# Side chains at the interface of a nanobody and a DUF6915 protein

The target is a bacterial DUF6915 domain-containing protein.

Target sequence: MKFEEHCQESIELFGAPWPEVHKWLDEFAGQEPYGMRHRHLRHHEEGIAEAGRLFGKDAEAVARQHILSDLKLEGWTESDPFPKNSEHYRKIGLW

Starting nanobody, numbered sequentially rather than by an antibody scheme: QWQLVESGGGLVQAGGSLRLSCTASGFTLSKYWIAWYRQTAGNEREWVAFISDSDFAAYAKSVKGRFTISRDNAKNTVYLQMNSLKPEDTAVYYCATLGAGGIRPGGFAYWGQGTPVTVSS

Every structure and every change in binding described here is a prediction, not a measurement.

## The CDR2 and CDR3 loops

Mutant 1, F56N/F108N: predicted binding deteriorates sharply versus the starting design. Originally, binder Phe56 in CDR2 rests against target Glu4 and Cys7, while binder Phe108 in CDR3 only grazes target Glu20. With small, polar asparagines in place of both rings, the nanobody cannot be placed reliably on the target. Lost nonpolar surface is a plausible cause, though the two effects cannot be separated. The starting design stays.

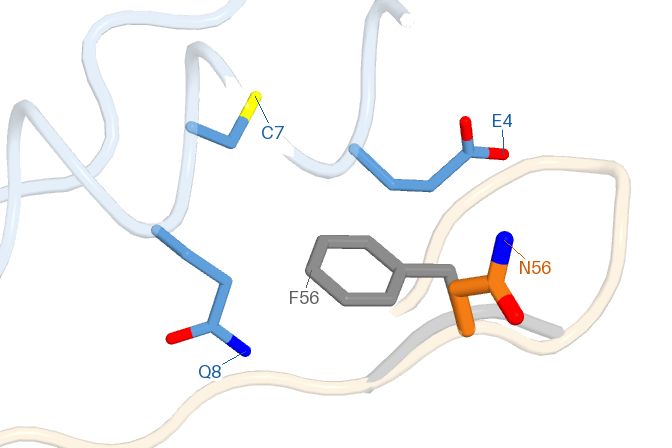
F56N laid onto the earlier pose, with the old side chain in gray, the new one in orange, and target Glu4, Cys7 and Gln8 in blue. Throughout, dashed lines are the polar contacts of just the one model drawn; the text counts only contacts that most of the models share.

I34V/A109W seems to enhance predicted affinity over the starting design. Binder position 34 in CDR1 makes no lasting contact as either isoleucine or valine. In CDR3, Ala109 makes none either, but Trp109 lies against target Pro19 and Glu20 and forms a hydrogen bond to Glu20. Tryptophan offers both a broad ring and an NH donor, so it is the likelier source of the gain. Both substitutions are carried forward.

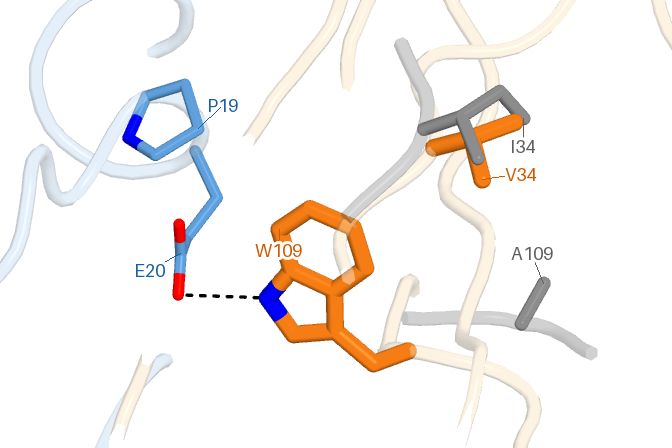
I34V/A109W, shown with target Pro19 and Glu20.

As a variant of the best design so far, G106A is predicted to be about as effective a binder. Binder Gly106 in CDR3 brushes target Leu54, whereas alanine settles against target Glu27 in a shifted pose. Binder Leu98 gains contact with target Pro19, but binder Phe56 loses target Cys7. The gains and losses may simply cancel, and glycine is retained.

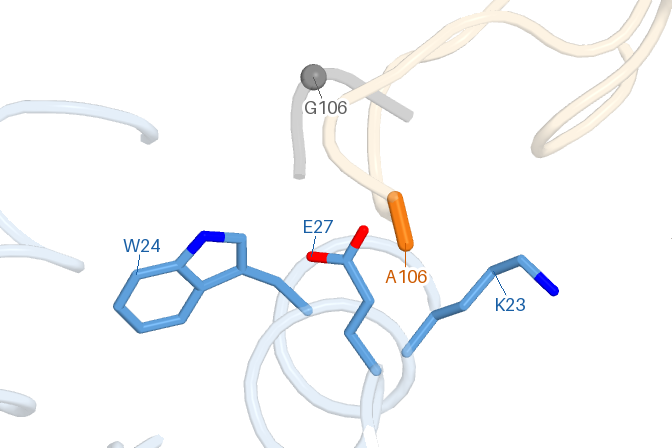
G106A near target Lys23, Trp24 and Glu27, with the old binder laid onto the new pose.

## Around target Pro19, Glu20 and Lys23

Mutant 4, W33D: computed binding improves greatly over the best design so far. Binder Trp33 in CDR1 covers target Phe3, Pro19 and Lys23. Aspartate gives up that packing for a salt bridge with Lys23. Binder Asp53 now pairs with the same lysine, and binder Leu98 meets target Pro19. The lysine's positive charge appears better served by carboxylates than by a bulky ring, so even a well-packed residue can be worth replacing. W33D is carried forward.

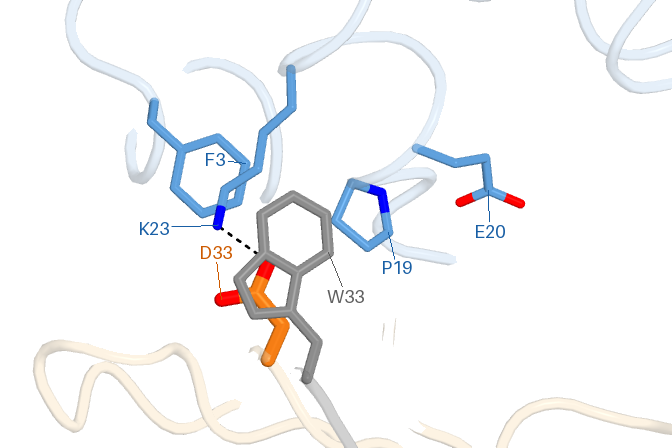
W33D among target Phe3, Pro19, Glu20 and Lys23.

F108M/W109E seems to diminish predicted affinity. In the best design so far, binder Phe108 sits against target Leu54 and Phe55, and binder Trp109 against target Pro19 and Glu20. Neither replacement keeps a stable contact, the pose moves, and binder Leu98 parts from target Glu20. Methionine lacks the flat ring, and a glutamate near Glu20 may be repelled. Neither substitution is kept.

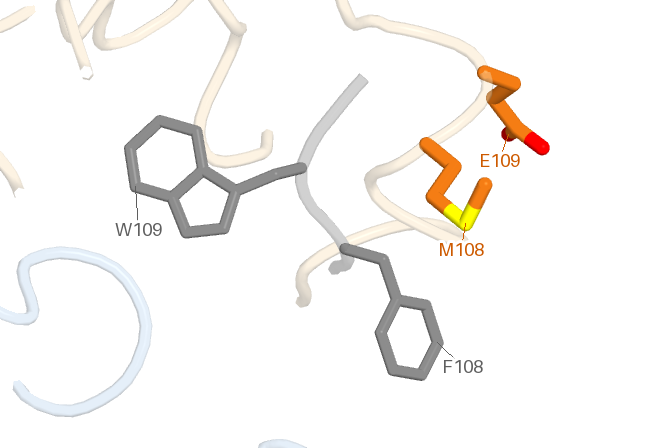
F108M/W109E, with the old binder laid onto the new pose and no target residue near enough to draw.

As a variant of the best design so far, D33I/F50P is predicted to be a far weaker binder. Binder Ile33 reaches target Phe3, but the salt bridges from binder positions 33 and 53 to target Lys23 disappear. In CDR2, Phe50 spans target Phe3, Pro17 and Pro19, whereas proline only skims Pro17. A new hydrogen bond from binder Trp47 to the backbone of target Gly15 apparently cannot repay the loss of both charge pairing and aromatic packing. The mutant is dropped.

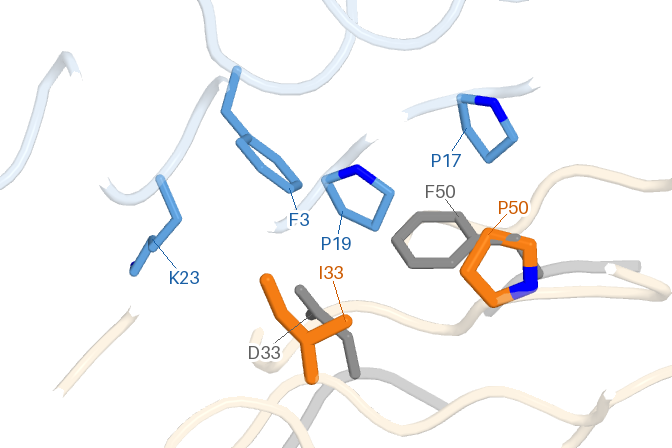
D33I/F50P with target Phe3, Pro17, Pro19 and Lys23.

Mutant 7, D53Y: modelled binding deteriorates versus the best design so far. Binder Asp53 in CDR2 forms a salt bridge with target Lys23, which the neutral tyrosine hardly reaches. The design ranks lower even though binder Asp33 gains contact with target Phe3, and binder Leu98 with target Lys23. A small, charged side chain again seems to suit this lysine better than a ring, and Asp53 stays.

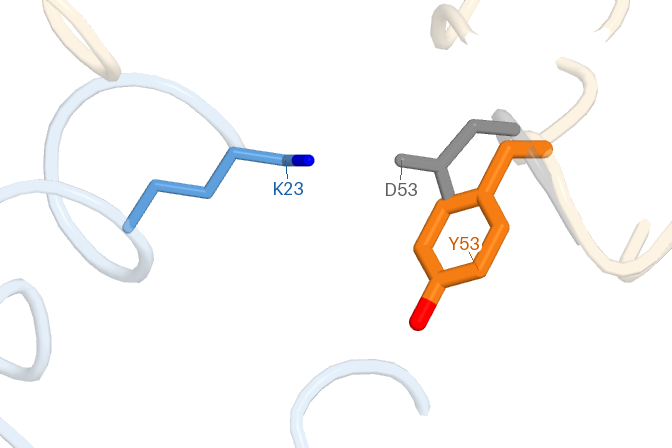
D53Y beside target Lys23.

D33W/S54K seems to diminish predicted affinity severely. Restoring binder Trp33 recovers the packing against target Phe3, Pro19 and Lys23, but leaves that lysine without its salt bridges. Binder Ser54 lightly touches target Glu4, yet Lys54 finds no steady partner despite its complementary charge. Binder Phe108 also loses its packing against target Phe55, as does binder Trp109 against target Glu20. Reversing W33D could account for the decline, so the effect of S54K remains unknown. Both are discarded.

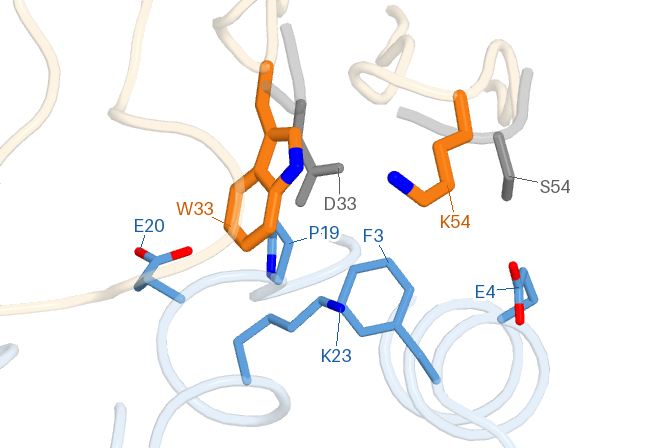
D33W/S54K with target Phe3, Glu4, Pro19, Glu20 and Lys23.

## CDR3 and the edge near target Ile11

As a variant of the best design so far, F108L/W109Y is expected to be a weaker binder. Binder Leu108 is still hydrophobic, but does not hold target Leu54 and Phe55 as phenylalanine does. Binder Tyr109 keeps a hydrogen bond to target Glu20 while losing the packing against it and Pro19, and binder Leu98 also leaves Glu20. Size and shape seem to matter here as well as chemical class. The pair is set aside.

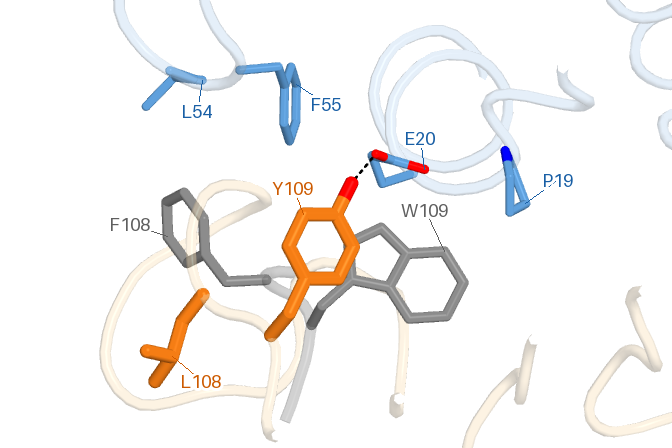
F108L/W109Y with target Pro19, Glu20, Leu54 and Phe55.

Mutant 10, Y59M/P105R: predicted binding holds roughly steady versus the best design so far. Binder Tyr59 in CDR2 and Pro105 in CDR3 have only glancing contacts, with target Ile11 and Glu27 respectively, and neither replacement engages the target consistently. There is probably little to lose at these positions, and placing an arginine near a glutamate does not guarantee a salt bridge. The substitutions are not adopted.

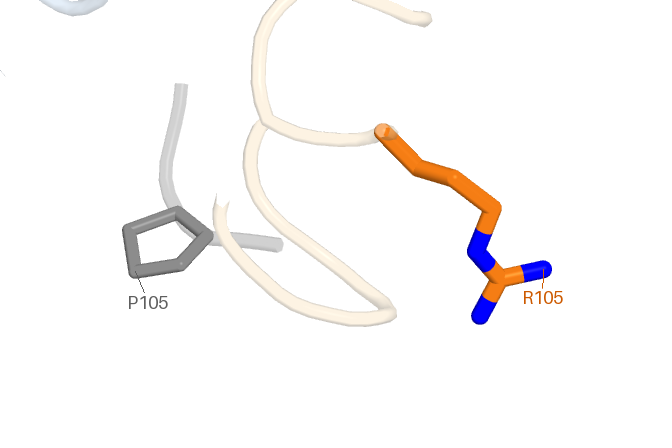
P105R, with the old binder laid onto the new pose and no target residue near enough to draw.

A58M/W109Y seems to diminish computed affinity greatly. Binder Ala58 in CDR2 just reaches target Ile11, and the longer methionine lies against both Ile11 and Cys7. Binder Tyr109, however, retains neither the packing nor the hydrogen bond of tryptophan. That loss probably contributes, but the contacts do not explain why the drop is so large. The mutant is rejected.

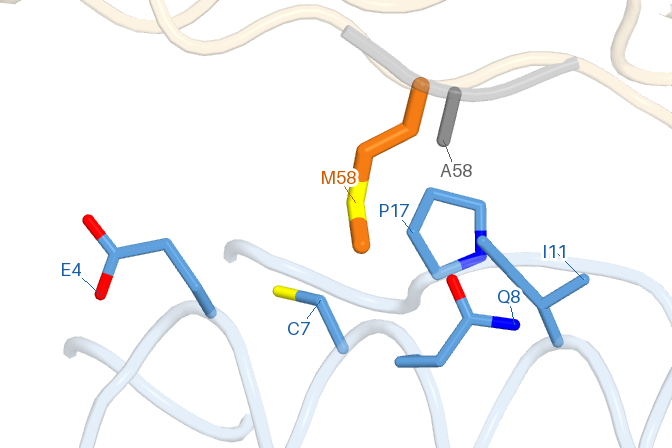
A58M with target Glu4, Cys7, Gln8, Ile11 and Pro17.

As a variant of the best design so far, G101S/W109Y is modelled as a weaker binder. Binder Ser101 in CDR3 adds only a faint contact with target Glu27, where glycine has no stable one. Binder Tyr109 again fails to hold target Pro19 and Glu20, and binder Phe108 slips off target Phe55. The recurring losses point toward W109Y, although it is always paired with another substitution. Neither change is kept.

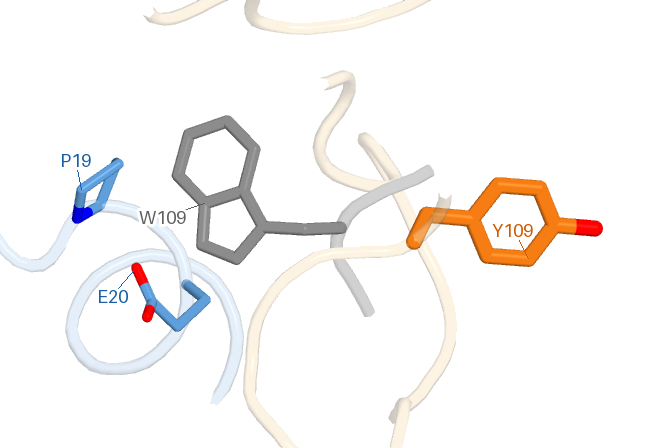
W109Y beside target Pro19 and Glu20.

Mutant 13, W109F: predicted binding deteriorates versus the best design so far. Phenylalanine has a smaller ring and no side-chain donor, and it loses the hold on target Pro19 and Glu20. Binder Leu98 also separates from target Glu20, and binder Phe108 from target Phe55. This single substitution isolates the value of binder Trp109 and suggests that it helps position its neighbours too. Tryptophan stays.

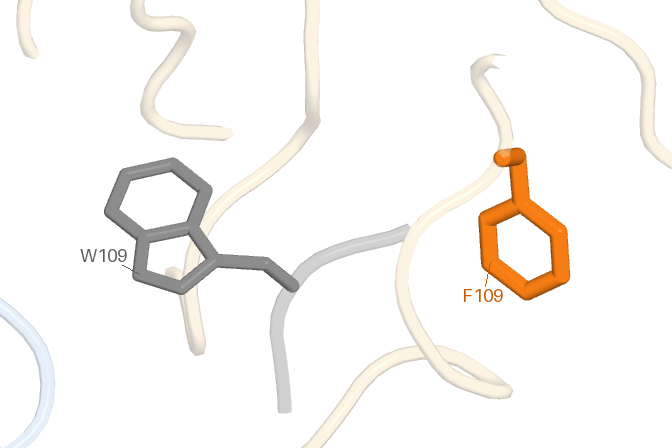
W109F, with the old binder laid onto the new pose and no target residue near enough to draw.

## The target helices bearing Cys7 and Trp24

F56W/G107P seems to enhance predicted affinity. In the best design so far, binder Phe56 rests only on target Glu4, and the larger tryptophan extends to Cys7 as well. Binder Gly107 skims target Glu20 and Phe55, whereas proline nestles against target Glu20, Lys23 and Trp24 and may also stiffen CDR3. The added packing appears to outweigh the loss of the salt bridge between binder Asp53 and target Lys23. The credit cannot be divided, and both substitutions are carried forward.

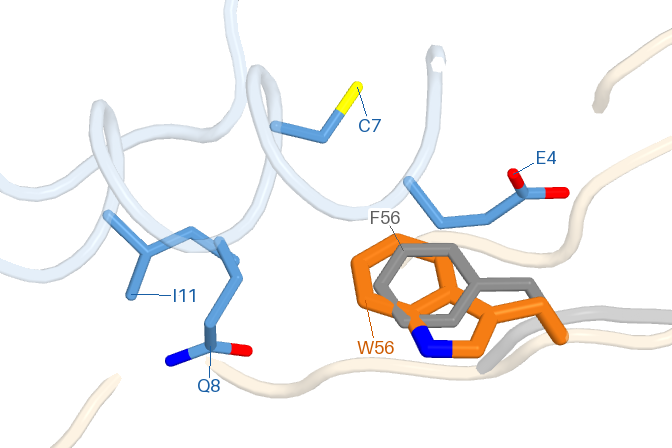
F56W with target Glu4, Cys7, Gln8 and Ile11.

As a variant of this new best design, L98Y/F108I is predicted to be a weaker binder. Binder Leu98 contacts target Pro19 and Glu20, while tyrosine contacts Glu20 and Lys23. Binder Pro107 loses target Lys23 and Trp24, perhaps through crowding, and binder Ile108 lets go of target Leu54 and Phe55. Binder Asp53 regains its salt bridge to Lys23, but this seems insufficient to offset the disturbed CDR3 packing. The pair is dropped.

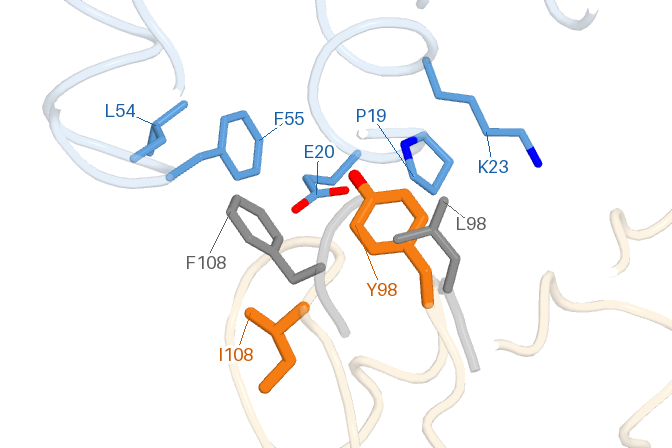
L98Y/F108I with target Pro19, Glu20, Lys23, Leu54 and Phe55.

Mutant 16, A58S/L98N: computed binding deteriorates versus the best design so far. Binder position 58 stays at the fringe of target Ile11 with either side chain. Binder Asn98 gives up leucine's contacts with target Pro19 and Glu20 and merely brushes Lys23. The missing nonpolar packing is the likelier cause, and a new contact between binder Trp56 and target Gln8 does not rescue the design. Ala58 and Leu98 remain.

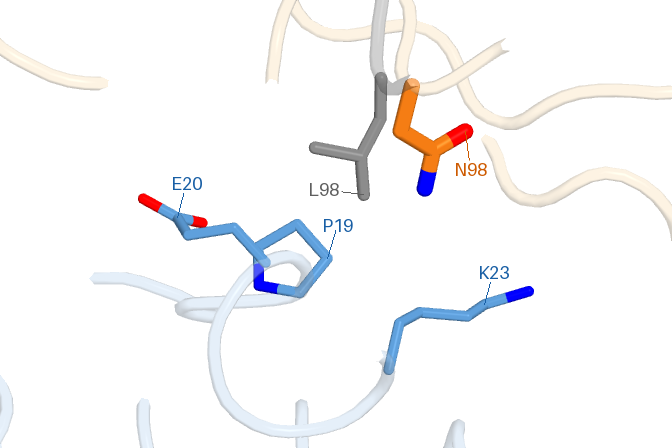
L98N with target Pro19, Glu20 and Lys23.

W56R/W109V seems to diminish predicted affinity drastically. It removes both the binder ring that lies on target Glu4 and Cys7 and the one on target Pro19 and Glu20. Arginine could in principle pair with Glu4, but no dependable pose emerges, so new contacts cannot be assigned. As with F56N/F108N, stripping aromatic residues from both loops may leave too little to anchor the nanobody. Both tryptophans stay.

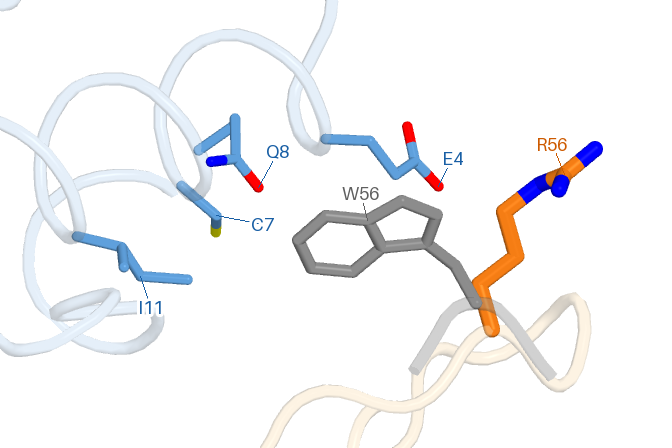
W56R with target Glu4, Cys7, Gln8 and Ile11.

As a variant of the best design so far, W56S/G106R is expected to be a much weaker binder. Binder Ser56 loses target Cys7 and scarcely reaches Glu4. Where binder Gly106 only grazes target Glu27, arginine lies along target Leu54 and Phe55 and hydrogen-bonds to the Leu54 backbone. Binder Asp33 also gains target Phe3. However, binder Phe108 loses Leu54 and Phe55, so the arginine may merely replace existing packing while the loss of tryptophan goes uncompensated. The mutant is not kept.

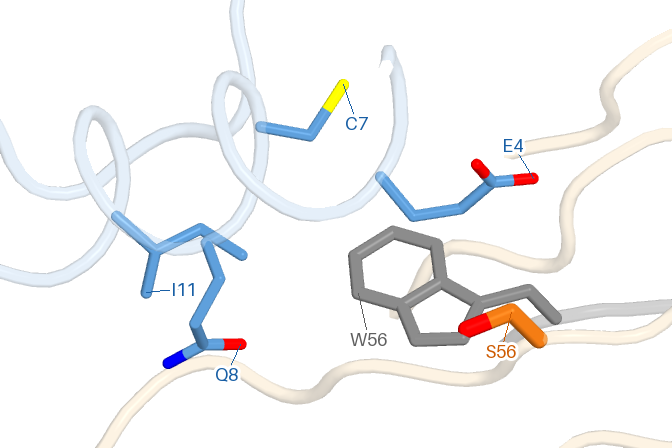
W56S with target Glu4, Cys7, Gln8 and Ile11.

## The whole interface

The best design overall carries W33D/I34V/F56W/G107P/A109W. It is predicted to bind far better than the starting nanobody, and its interface is modelled with confidence.

Final sequence: QWQLVESGGGLVQAGGSLRLSCTASGFTLSKYDVAWYRQTAGNEREWVAFISDSDWAAYAKSVKGRFTISRDNAKNTVYLQMNSLKPEDTAVYYCATLGAGGIRPGPFWYWGQGTPVTVSS

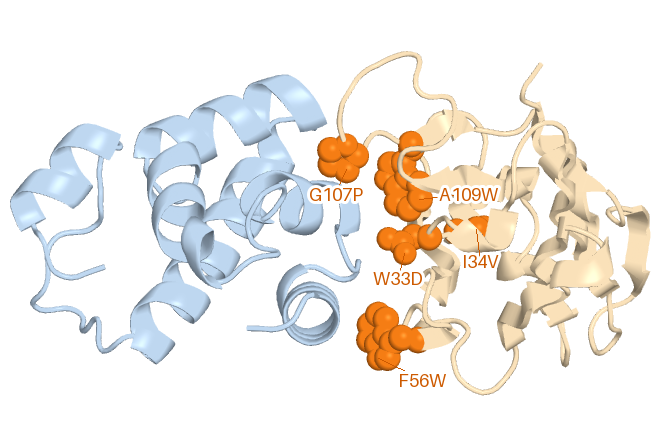
The final complex, with the target in pale blue, the binder in pale orange and the side chains that differ from the start as orange spheres.

The predictions favor negative charge beside target Lys23. Aspartate at binder position 33 forms a salt bridge there and does far better than tryptophan. Aspartate also outperforms tyrosine at position 53, although its own bridge is absent from the final model.

Around this charge pair, the favored side chains are aromatic or nonpolar. Binder Trp109 covers target Pro19 and Glu20 and hydrogen-bonds to the latter, and even phenylalanine falls short there. Evidence from paired substitutions supports binder Trp56 against target Glu4 and Cys7, binder Phe50 against target Phe3, Pro17 and Pro19, and binder Phe108 against target Leu54 and Phe55. It also supports binder Leu98 and Pro107 along the target helix from Pro19 to Trp24. In the binder framework, Trp47 covers target Ile11 and Gly15 through Pro17, while Glu44 sits near the like-charged target Asp58, a possible liability. Neither framework position is tested.

The predictions disfavor bulky or neutral replacements for the binder's aspartates near Lys23, trading its interface rings for smaller or charged side chains, and adding contacts at the expense of those already in place.